Interviewer: The target is a cupin domain-containing protein from Actinomycetes, possibly just one domain of it.

Its sequence is: MPLARGQVKHALPTLGENTATVVVQHIVMPPGGTTGWHYHPGPLLVVVSQGTLTHTLASDLSTETATAGQAFVEAAGLEHGHVGDNLGTEDLIMYAVYFLPAPDSPLAIDMDLPRPGPAGEPDTAPHP

The starting nanobody is: EVQLVESGGGLVQAGGSLRLSCVASGITVSESYLAWYRQPPGNERDWVATIYKDFIVYADSVKGRFTVSRDNAKNTLYLQMNSLEPEDTATYYCWDAGNNIWGQGTLVTVSS

Structure prediction before any mutation:
Amino acid sequence: MPLARGQVKHALPTLGENTATVVVQHIVMPPGGTTGWHYHPGPLLVVVSQGTLTHTLASDLSTETATAGQAFVEAAGLEHGHVGDNLGTEDLIMYAVYFLPAPDSPLAIDMDLPRPGPAGEPDTAPHP
Amino acid sequence: EVQLVESGGGLVQAGGSLRLSCVASGITVSESYLAWYRQPPGNERDWVATIYKDFIVYADSVKGRFTVSRDNAKNTLYLQMNSLEPEDTATYYCWDAGNNIWGQGTLVTVSS
Repeated sequence: MPLARGQVKHALPTLGENTATVVVQHIVMPPGGTTGWHYHPGPLLVVVSQGTLTHTLASDLSTETATAGQAFVEAAGLEHGHVGDNLGTEDLIMYAVYFLPAPDSPLAIDMDLPRPGPAGEPDTAPHP
Repeated sequence: EVQLVESGGGLVQAGGSLRLSCVASGITVSESYLAWYRQPPGNERDWVATIYKDFIVYADSVKGRFTVSRDNAKNTLYLQMNSLEPEDTATYYCWDAGNNIWGQGTLVTVSS
């Protein structure tokens, strides 16, 4: 029995190039949970098995969702920084396969960015 | 009221350079989450670059050729465009993410 299966949401880049280490992670995010802004040192494949991930890019503040049965790739690098949120009412369950450039690479690197406000409202983004 | 006014567009030969300006009022450029977008003729707007304090990122298509910067004394955002290609032909806009305000745009035409 497979652990998870997902349909590819976006075309996959060439993976495995410059990969020294592979990590497989099971992620459970309760309702209202967030990853915070971060980026990755290597690319990763993500499969959503339960719930809905709301995925926002730091570059252009665009937002997409991925639901149960969908899969996608997150590109490496600061320019691909993002935040994942569980805005739903059930646990978000995901499986991630990380293609890391070094044996001691972290899975993610935190970014100190504000959350943008809606159009026409005061800037409510956090100030560290 | 927040206003953004772009300038510096024009006609340039391929391989040339231009610097675009976005003069802001109603916001402080050094504290704002700002971006450059471009809209090629007959196409949708494409993201070009984003700046917020020390966070500066570029679209793959312009990385290494374009540089975003600020002049806080003039409350102005800049886009330095080098090694221009015909594919860079577009109307360029600055965007204030916090207020969702766009400038009117400045046209850049790159000829071969």

Designer: Every structure and binding outcome here is predicted by computation rather than measured.

Interviewer: Numbering sequentially along each chain, the first candidate changes the binder's valine 57 to tryptophan, in CDR2. What happens?

Designer: It is predicted to bind better and becomes the parent sequence. Val57 touches the target's Ser59, Leu78 and Glu79. In a shifted pose, the larger tryptophan also reaches Ala58 and Leu113 and hydrogen bonds to the Leu78 backbone. Bridging these target loops probably explains the gain.

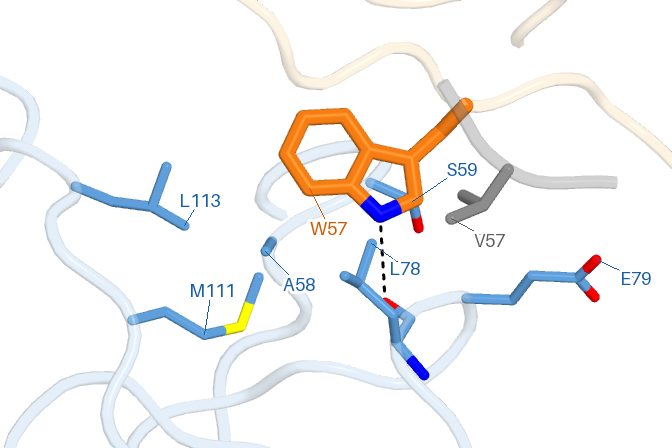
Valine 57 to tryptophan, with the old side chain gray, the new one orange, and target residues including Ala58, Leu78 and Leu113 blue. These views use one predicted model apiece and draw its polar contacts as dashes; a bond that most other predictions lack is treated as absent in the text.

Interviewer: What about tyrosine 52 to glutamate, also in CDR2?

Designer: That ranks far lower. Tyr52 rests against the target's Leu113 and Pro114, a nonpolar surface that suits a ring and offers little to a charge. With glutamate no reliable pose emerges, so that explanation is an inference.

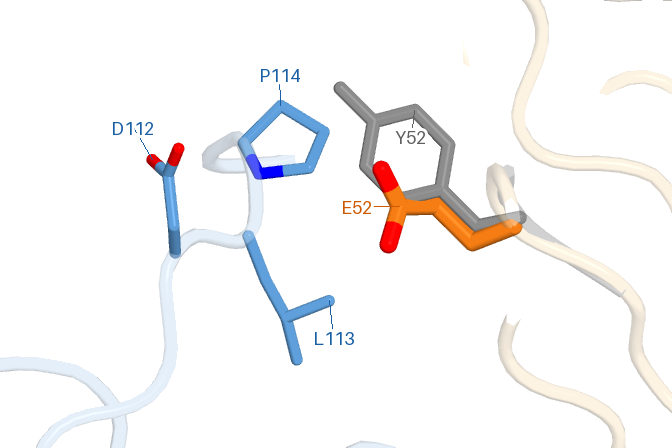
Tyrosine 52 to glutamate, overlaid on the parent's pose, near the target's Asp112, Leu113 and Pro114.

Interviewer: Suppose we combine tyrosine 33 to phenylalanine in CDR1, tryptophan 57 to valine, and alanine 97 to tyrosine in CDR3.

Designer: Predicted binding is far worse, and the placement is uncertain. Phenylalanine lacks the hydroxyl that lets Tyr33 hydrogen bond to the target's Ala58 backbone, and valine gives up tryptophan's reach. Ala97 only grazes the target, near Leu61. The three effects cannot be separated.

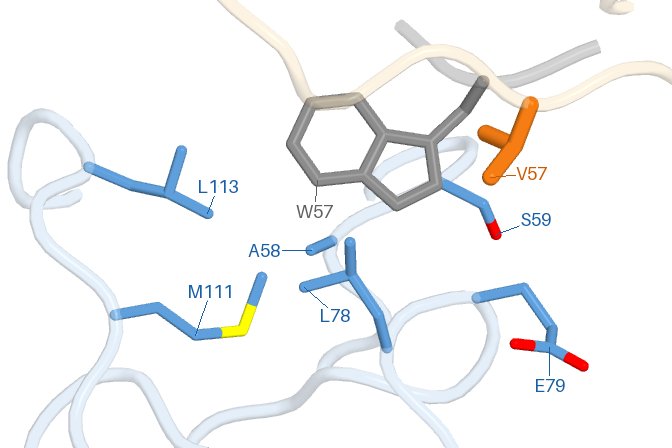
Tryptophan 57 to valine beside the target's Ser59, Leu78, Glu79 and Leu113.

Interviewer: How do tryptophan 95 to asparagine and glycine 98 to valine fare, both in CDR3?

Designer: The pair ranks higher, giving a new parent sequence. Position 95 loses its contact with the target's Leu61, while position 98, previously without a steady partner, now meets the target's Pro114. Valine against a proline ring is a plausible nonpolar gain, though neither mutation is tested alone.

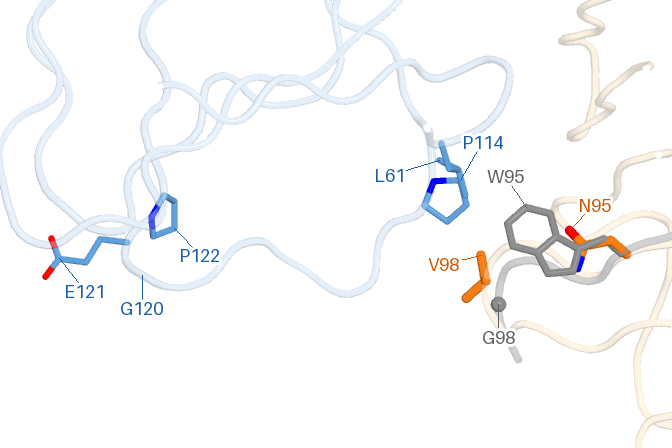
Tryptophan 95 to asparagine and glycine 98 to valine, with the target's Leu61, Pro114 and Pro122.

Interviewer: Take tyrosine 33 to histidine, tyrosine 52 to arginine and tryptophan 57 to glutamate together.

Designer: This candidate is predicted to bind far worse, with no dependable pose. Two rings that cover the target's Leu113 give way to charges, and Glu57 would lie near the target's Glu79. Lost packing and repulsion are both plausible, and the change at 33 may contribute.

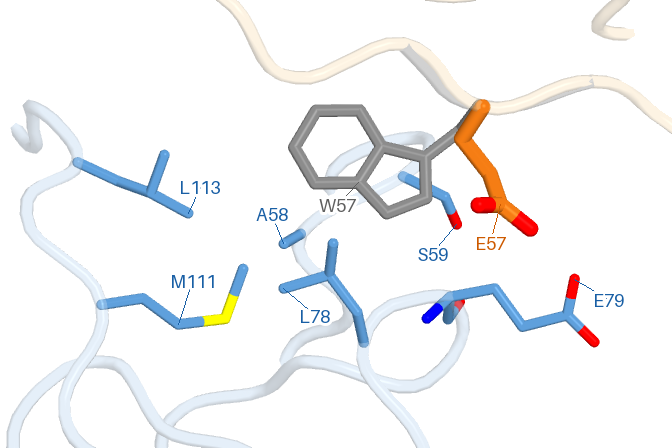
Tryptophan 57 to glutamate, overlaid on the parent's pose, near the target's Leu78, Glu79 and Met111.

Interviewer: And asparagine 95 to tyrosine?

Designer: The ranking is about the same, so the parent sequence stays. Asn95 has no consistent contact, and tyrosine just brushes the target's Leu61. The binder's Ala97 gains a backbone hydrogen bond to the target's Gly117, and its Trp102 meets Pro122, without evident benefit. Position 95 seems peripheral.

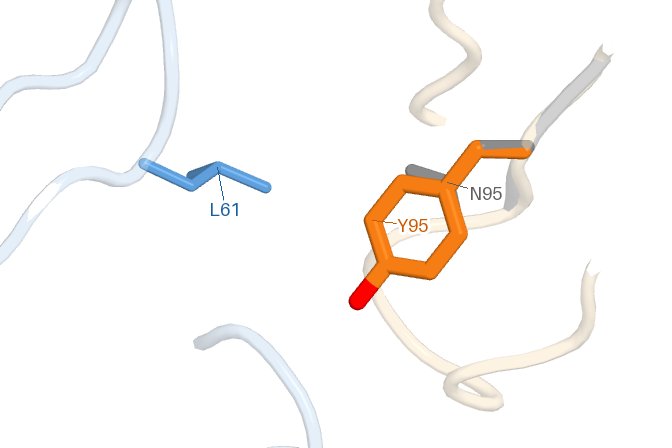
Asparagine 95 to tyrosine beside the target's Leu61, with the old binder overlaid on the new pose.

Interviewer: What does tyrosine 33 to threonine do by itself?

Designer: It drops the ranking sharply and leaves the pose unresolved. Tyr33 both bonds to the target's Ala58 backbone and lies against Pro114. Threonine has a hydroxyl too, but is probably too short to span those partners.

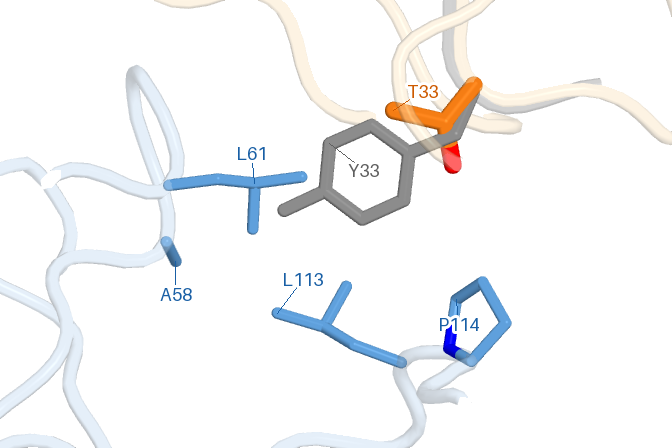
Tyrosine 33 to threonine, overlaid on the parent's pose, near the target's Ala58, Leu61 and Pro114.

Interviewer: What if we change tryptophan 57 to valine and valine 98 to glycine?

Designer: The result is predicted to bind far worse. The pose moves, and Val57 keeps only the target's Leu78 and Glu79, losing the hydrogen bond and the contacts with Ala58, Ser59, Met111 and Leu113. Gly98 lets go of the target's Pro114. Both losses of nonpolar surface may matter.

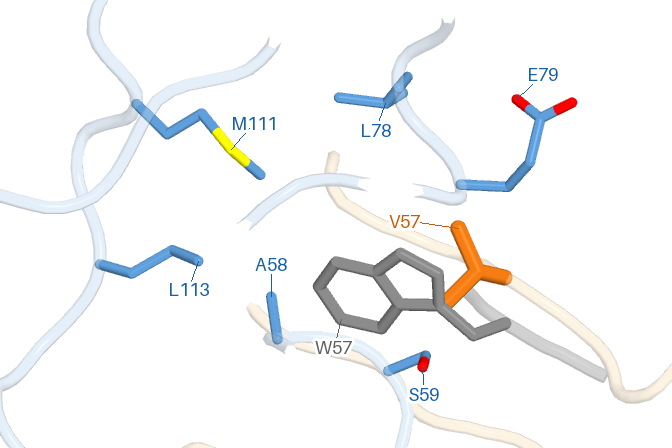
Tryptophan 57 to valine among the target's Leu78, Glu79, Met111 and Leu113.

Interviewer: Consider tryptophan 57 to tyrosine with alanine 97 to methionine.

Designer: Those rank far lower, and no trustworthy complex is predicted. Tyrosine is aromatic, but its smaller ring and differently placed donor may not reproduce tryptophan's bond to the target's Leu78 backbone. Methionine also alters the contact Ala97 makes with the target's Leu61, so blame is uncertain.

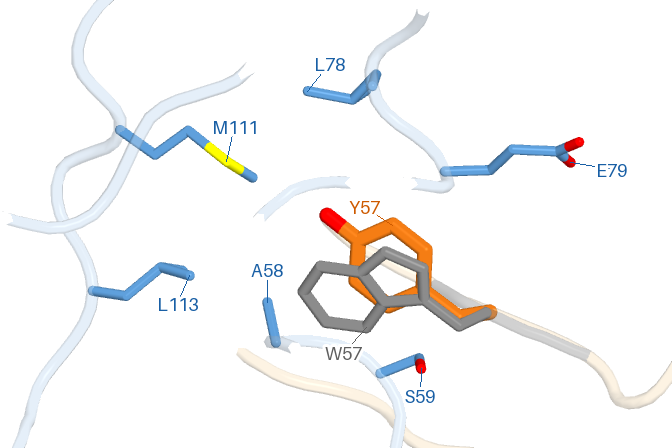
Tryptophan 57 to tyrosine, overlaid on the parent's pose, near the target's Ala58, Leu78 and Met111.

Interviewer: How about tyrosine 52 to histidine alone?

Designer: Far worse binding is predicted, without a settled pose. Histidine keeps a ring, but a smaller, more polar one. Together with the glutamate result, this suggests that the target's Leu113 and Pro114 favor a broad, mostly nonpolar face.

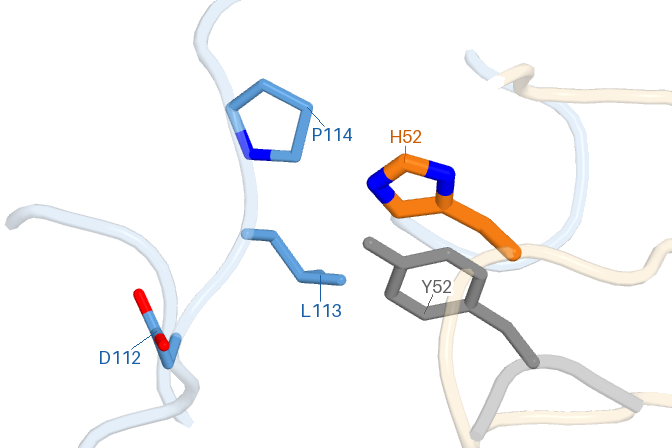
Tyrosine 52 to histidine beside the target's Asp112, Leu113 and Pro114.

Interviewer: Another candidate has tyrosine 33 to arginine, tyrosine 52 to lysine and valine 98 to phenylalanine.

Designer: It ranks far below the parent sequence and cannot be placed with confidence. All three original residues touch the target's Pro114. Two become flexible and positively charged, which probably suits that surface poorly. Whether phenylalanine could fit at 98 remains open.

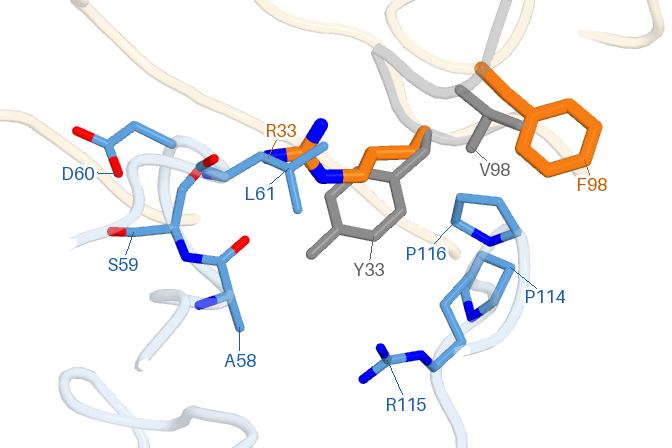
Tyrosine 33 to arginine and valine 98 to phenylalanine, overlaid on the parent's pose, near the target's Ala58, Leu61 and Pro114.

Interviewer: Where does tyrosine 33 to asparagine land?

Designer: Far lower, again with no clear binding arrangement. Asparagine can donate a hydrogen bond, but like threonine it is short and lacks a ring. It probably cannot reach the target's Ala58 backbone while covering Pro114.

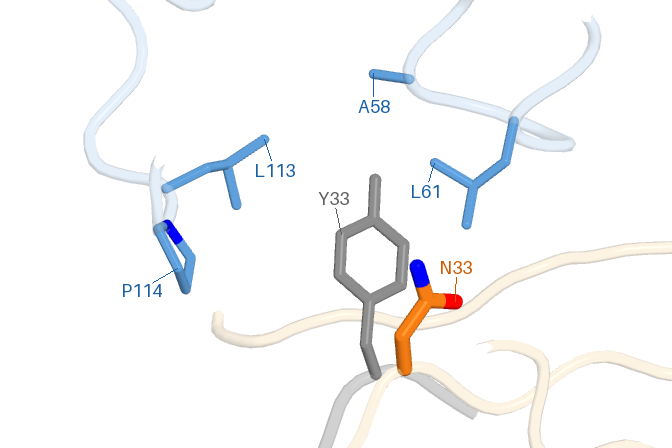
Tyrosine 33 to asparagine with the target's Ala58, Leu61, Leu113 and Pro114.

Interviewer: In CDR2, what comes of phenylalanine 55 to tyrosine?

Designer: Predicted binding is essentially unchanged, and the parent sequence stands. The ring still sits against the target's Leu78, Met111 and Leu113, and the hydroxyl adds a hydrogen bond to the Asp112 backbone. That bond may merely repay the cost of shedding water. The binder's Asp60 also comes near the target's similarly charged Glu79.

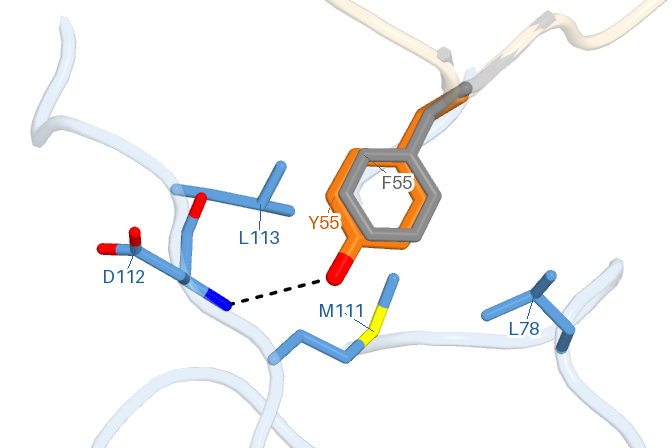
Phenylalanine 55 to tyrosine near the target's Leu78, Met111, Asp112 and Leu113, with the old binder overlaid on the new pose.

Interviewer: Now tyrosine 33 to histidine, tyrosine 52 to threonine and phenylalanine 55 to histidine.

Designer: Together they are predicted to bind far worse. His33 keeps the bond to the target's Ala58, but both it and Thr52 lose Pro114, while His55 loses Met111 and Leu113. In the shifted pose, the binder's Trp57 gives up its bond to the target's Leu78, and Lys63 its salt bridge with Glu79. New polar contacts, including the binder's Lys53 with the target's Asp112, apparently cannot compensate.

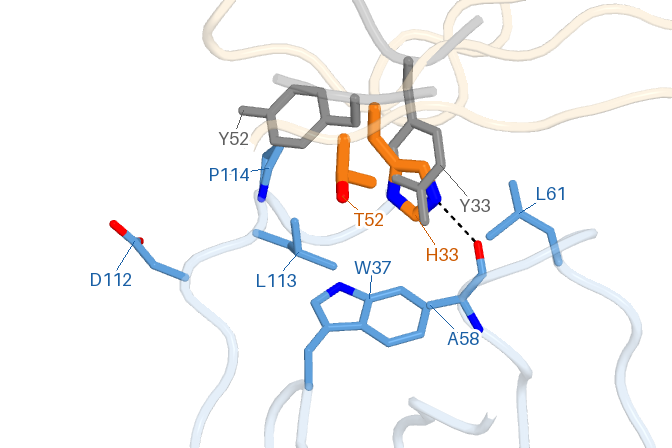
Tyrosine 33 to histidine and tyrosine 52 to threonine, with the target's Trp37, Ala58, Leu113 and Pro114.

Interviewer: What of tyrosine 33 to phenylalanine and tryptophan 57 to valine, leaving position 97 alone?

Designer: The candidate ranks far lower. The binder shifts, with Phe33 against the target's Leu61 and Pro114, and Val57 against only Ser59 and Glu79. The hydrogen bonds to the target's Ala58 and Leu78 backbones are both gone. So this pair is costly even without the tyrosine at 97 that accompanies it in the earlier candidate.

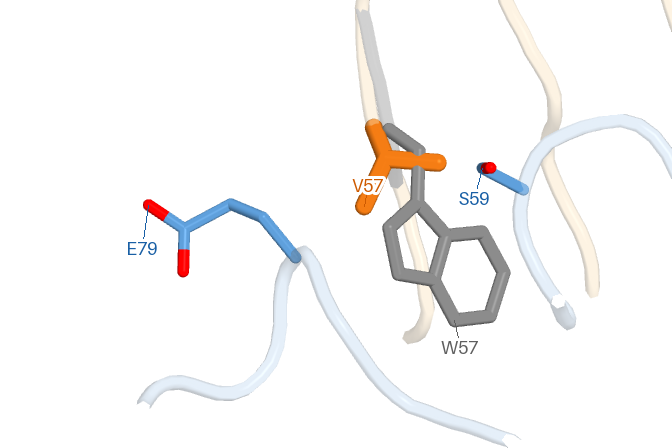
Tryptophan 57 to valine beside the target's Ser59 and Glu79, with the old binder overlaid on the new pose.

Interviewer: And phenylalanine 55 to tyrosine, asparagine 95 to tyrosine and alanine 97 to phenylalanine, all at once?

Designer: That combination is predicted to bind better and takes over as the parent sequence. Tyr55 again bonds to the target's Asp112 backbone, and Tyr95 has no lasting contact. Phe97 covers the target's Asp60 as well as Leu61, while the binder's Tyr33 gains contact with Pro116. Each tyrosine mutation is neutral alone, which points toward Phe97, but the gain could require the combination.

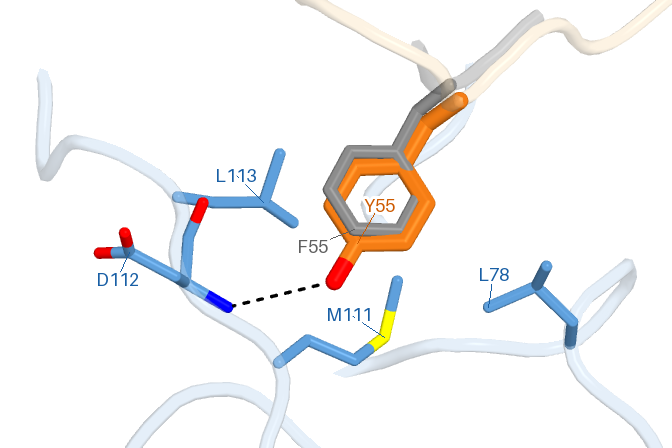
Phenylalanine 55 to tyrosine among the target's Leu78, Met111, Asp112 and Leu113.

Interviewer: How does that parent respond to tyrosine 33 to leucine with threonine 50 to valine in CDR2?

Designer: Its ranking falls steeply, and the pose becomes unreliable. Tyr33 and Thr50 hydrogen bond to the backbone of the target's Ala58 and Ser59, respectively. Neither replacement side chain can do that, so this target loop probably loses its anchoring, although the individual costs are unknown.

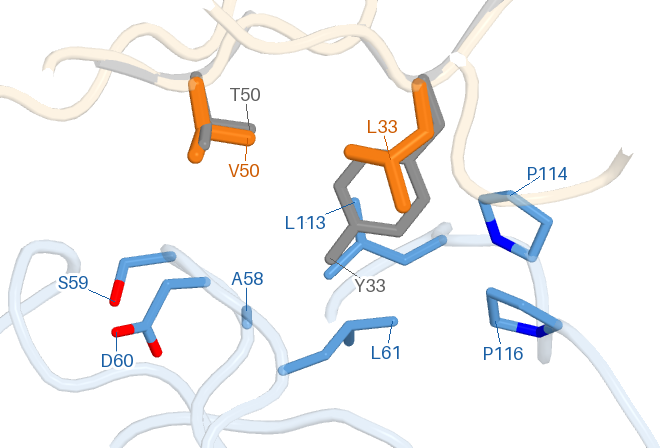
Tyrosine 33 to leucine and threonine 50 to valine, overlaid on the parent's pose, near the target's Ala58, Ser59 and Leu61.

Interviewer: What about tyrosine 52 to histidine with lysine 53 to arginine?

Designer: They are predicted to bind far worse. His52 still touches the target's Leu113 and Pro114, and arginine, like lysine, only skims Asp112. The binder's framework Trp47 loses its hydrogen bond to the target's Ser59 backbone. These contacts hardly explain so large a drop, though histidine at 52 also fares poorly alone.

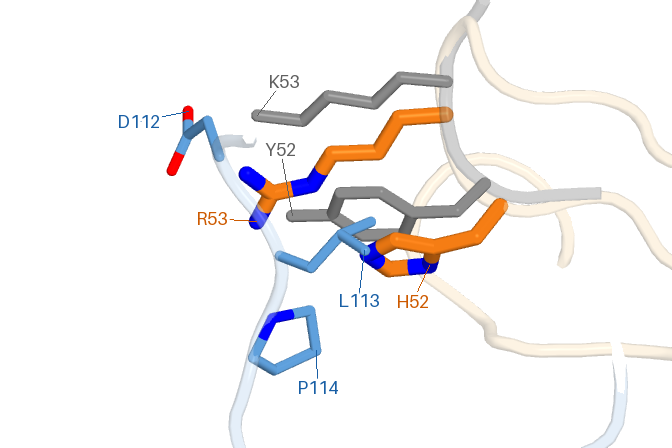
Tyrosine 52 to histidine and lysine 53 to arginine, beside the target's Asp112, Leu113 and Pro114.

Interviewer: Which design comes out best overall?

Designer: The one carrying Tyr55, Trp57, Tyr95, Phe97 and Val98. It ranks far higher than the start, and its interface is predicted with confidence.

Its sequence is: EVQLVESGGGLVQAGGSLRLSCVASGITVSESYLAWYRQPPGNERDWVATIYKDYIWYADSVKGRFTVSRDNAKNTLYLQMNSLEPEDTATYYCYDFVNNIWGQGTLVTVSS

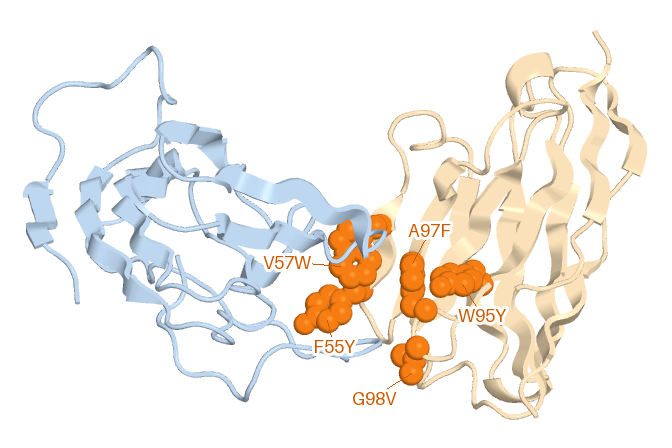
The whole final complex, with the target pale blue, the binder pale orange and side chains that differ from the start as orange spheres.

Interviewer: What does this target want from a binder?

Designer: The predictions favor broad rings that cover its nonpolar loop residues, several also hydrogen bonding to its backbone. On the binder, that means Tyr33 spanning the target's Ala58 and Pro114, Tyr52 over Leu113 and Pro114, and Trp57 bridging Ala58, Leu78 and Leu113. Phenylalanine or tyrosine serves at 55, against the target's Leu78, Met111 and Leu113.

Around that core, the best design has Phe97 on the target's Leu61 and Val98 on Pro114, while position 95 seems tolerant. The binder's Trp47 and Thr50 hold the target's Ser59 backbone, and Lys63 pairs with Glu79, though none is tested alone. The predictions argue against smaller or charged residues at 33, 52 and 57, and against trading nonpolar coverage for extra polar contacts.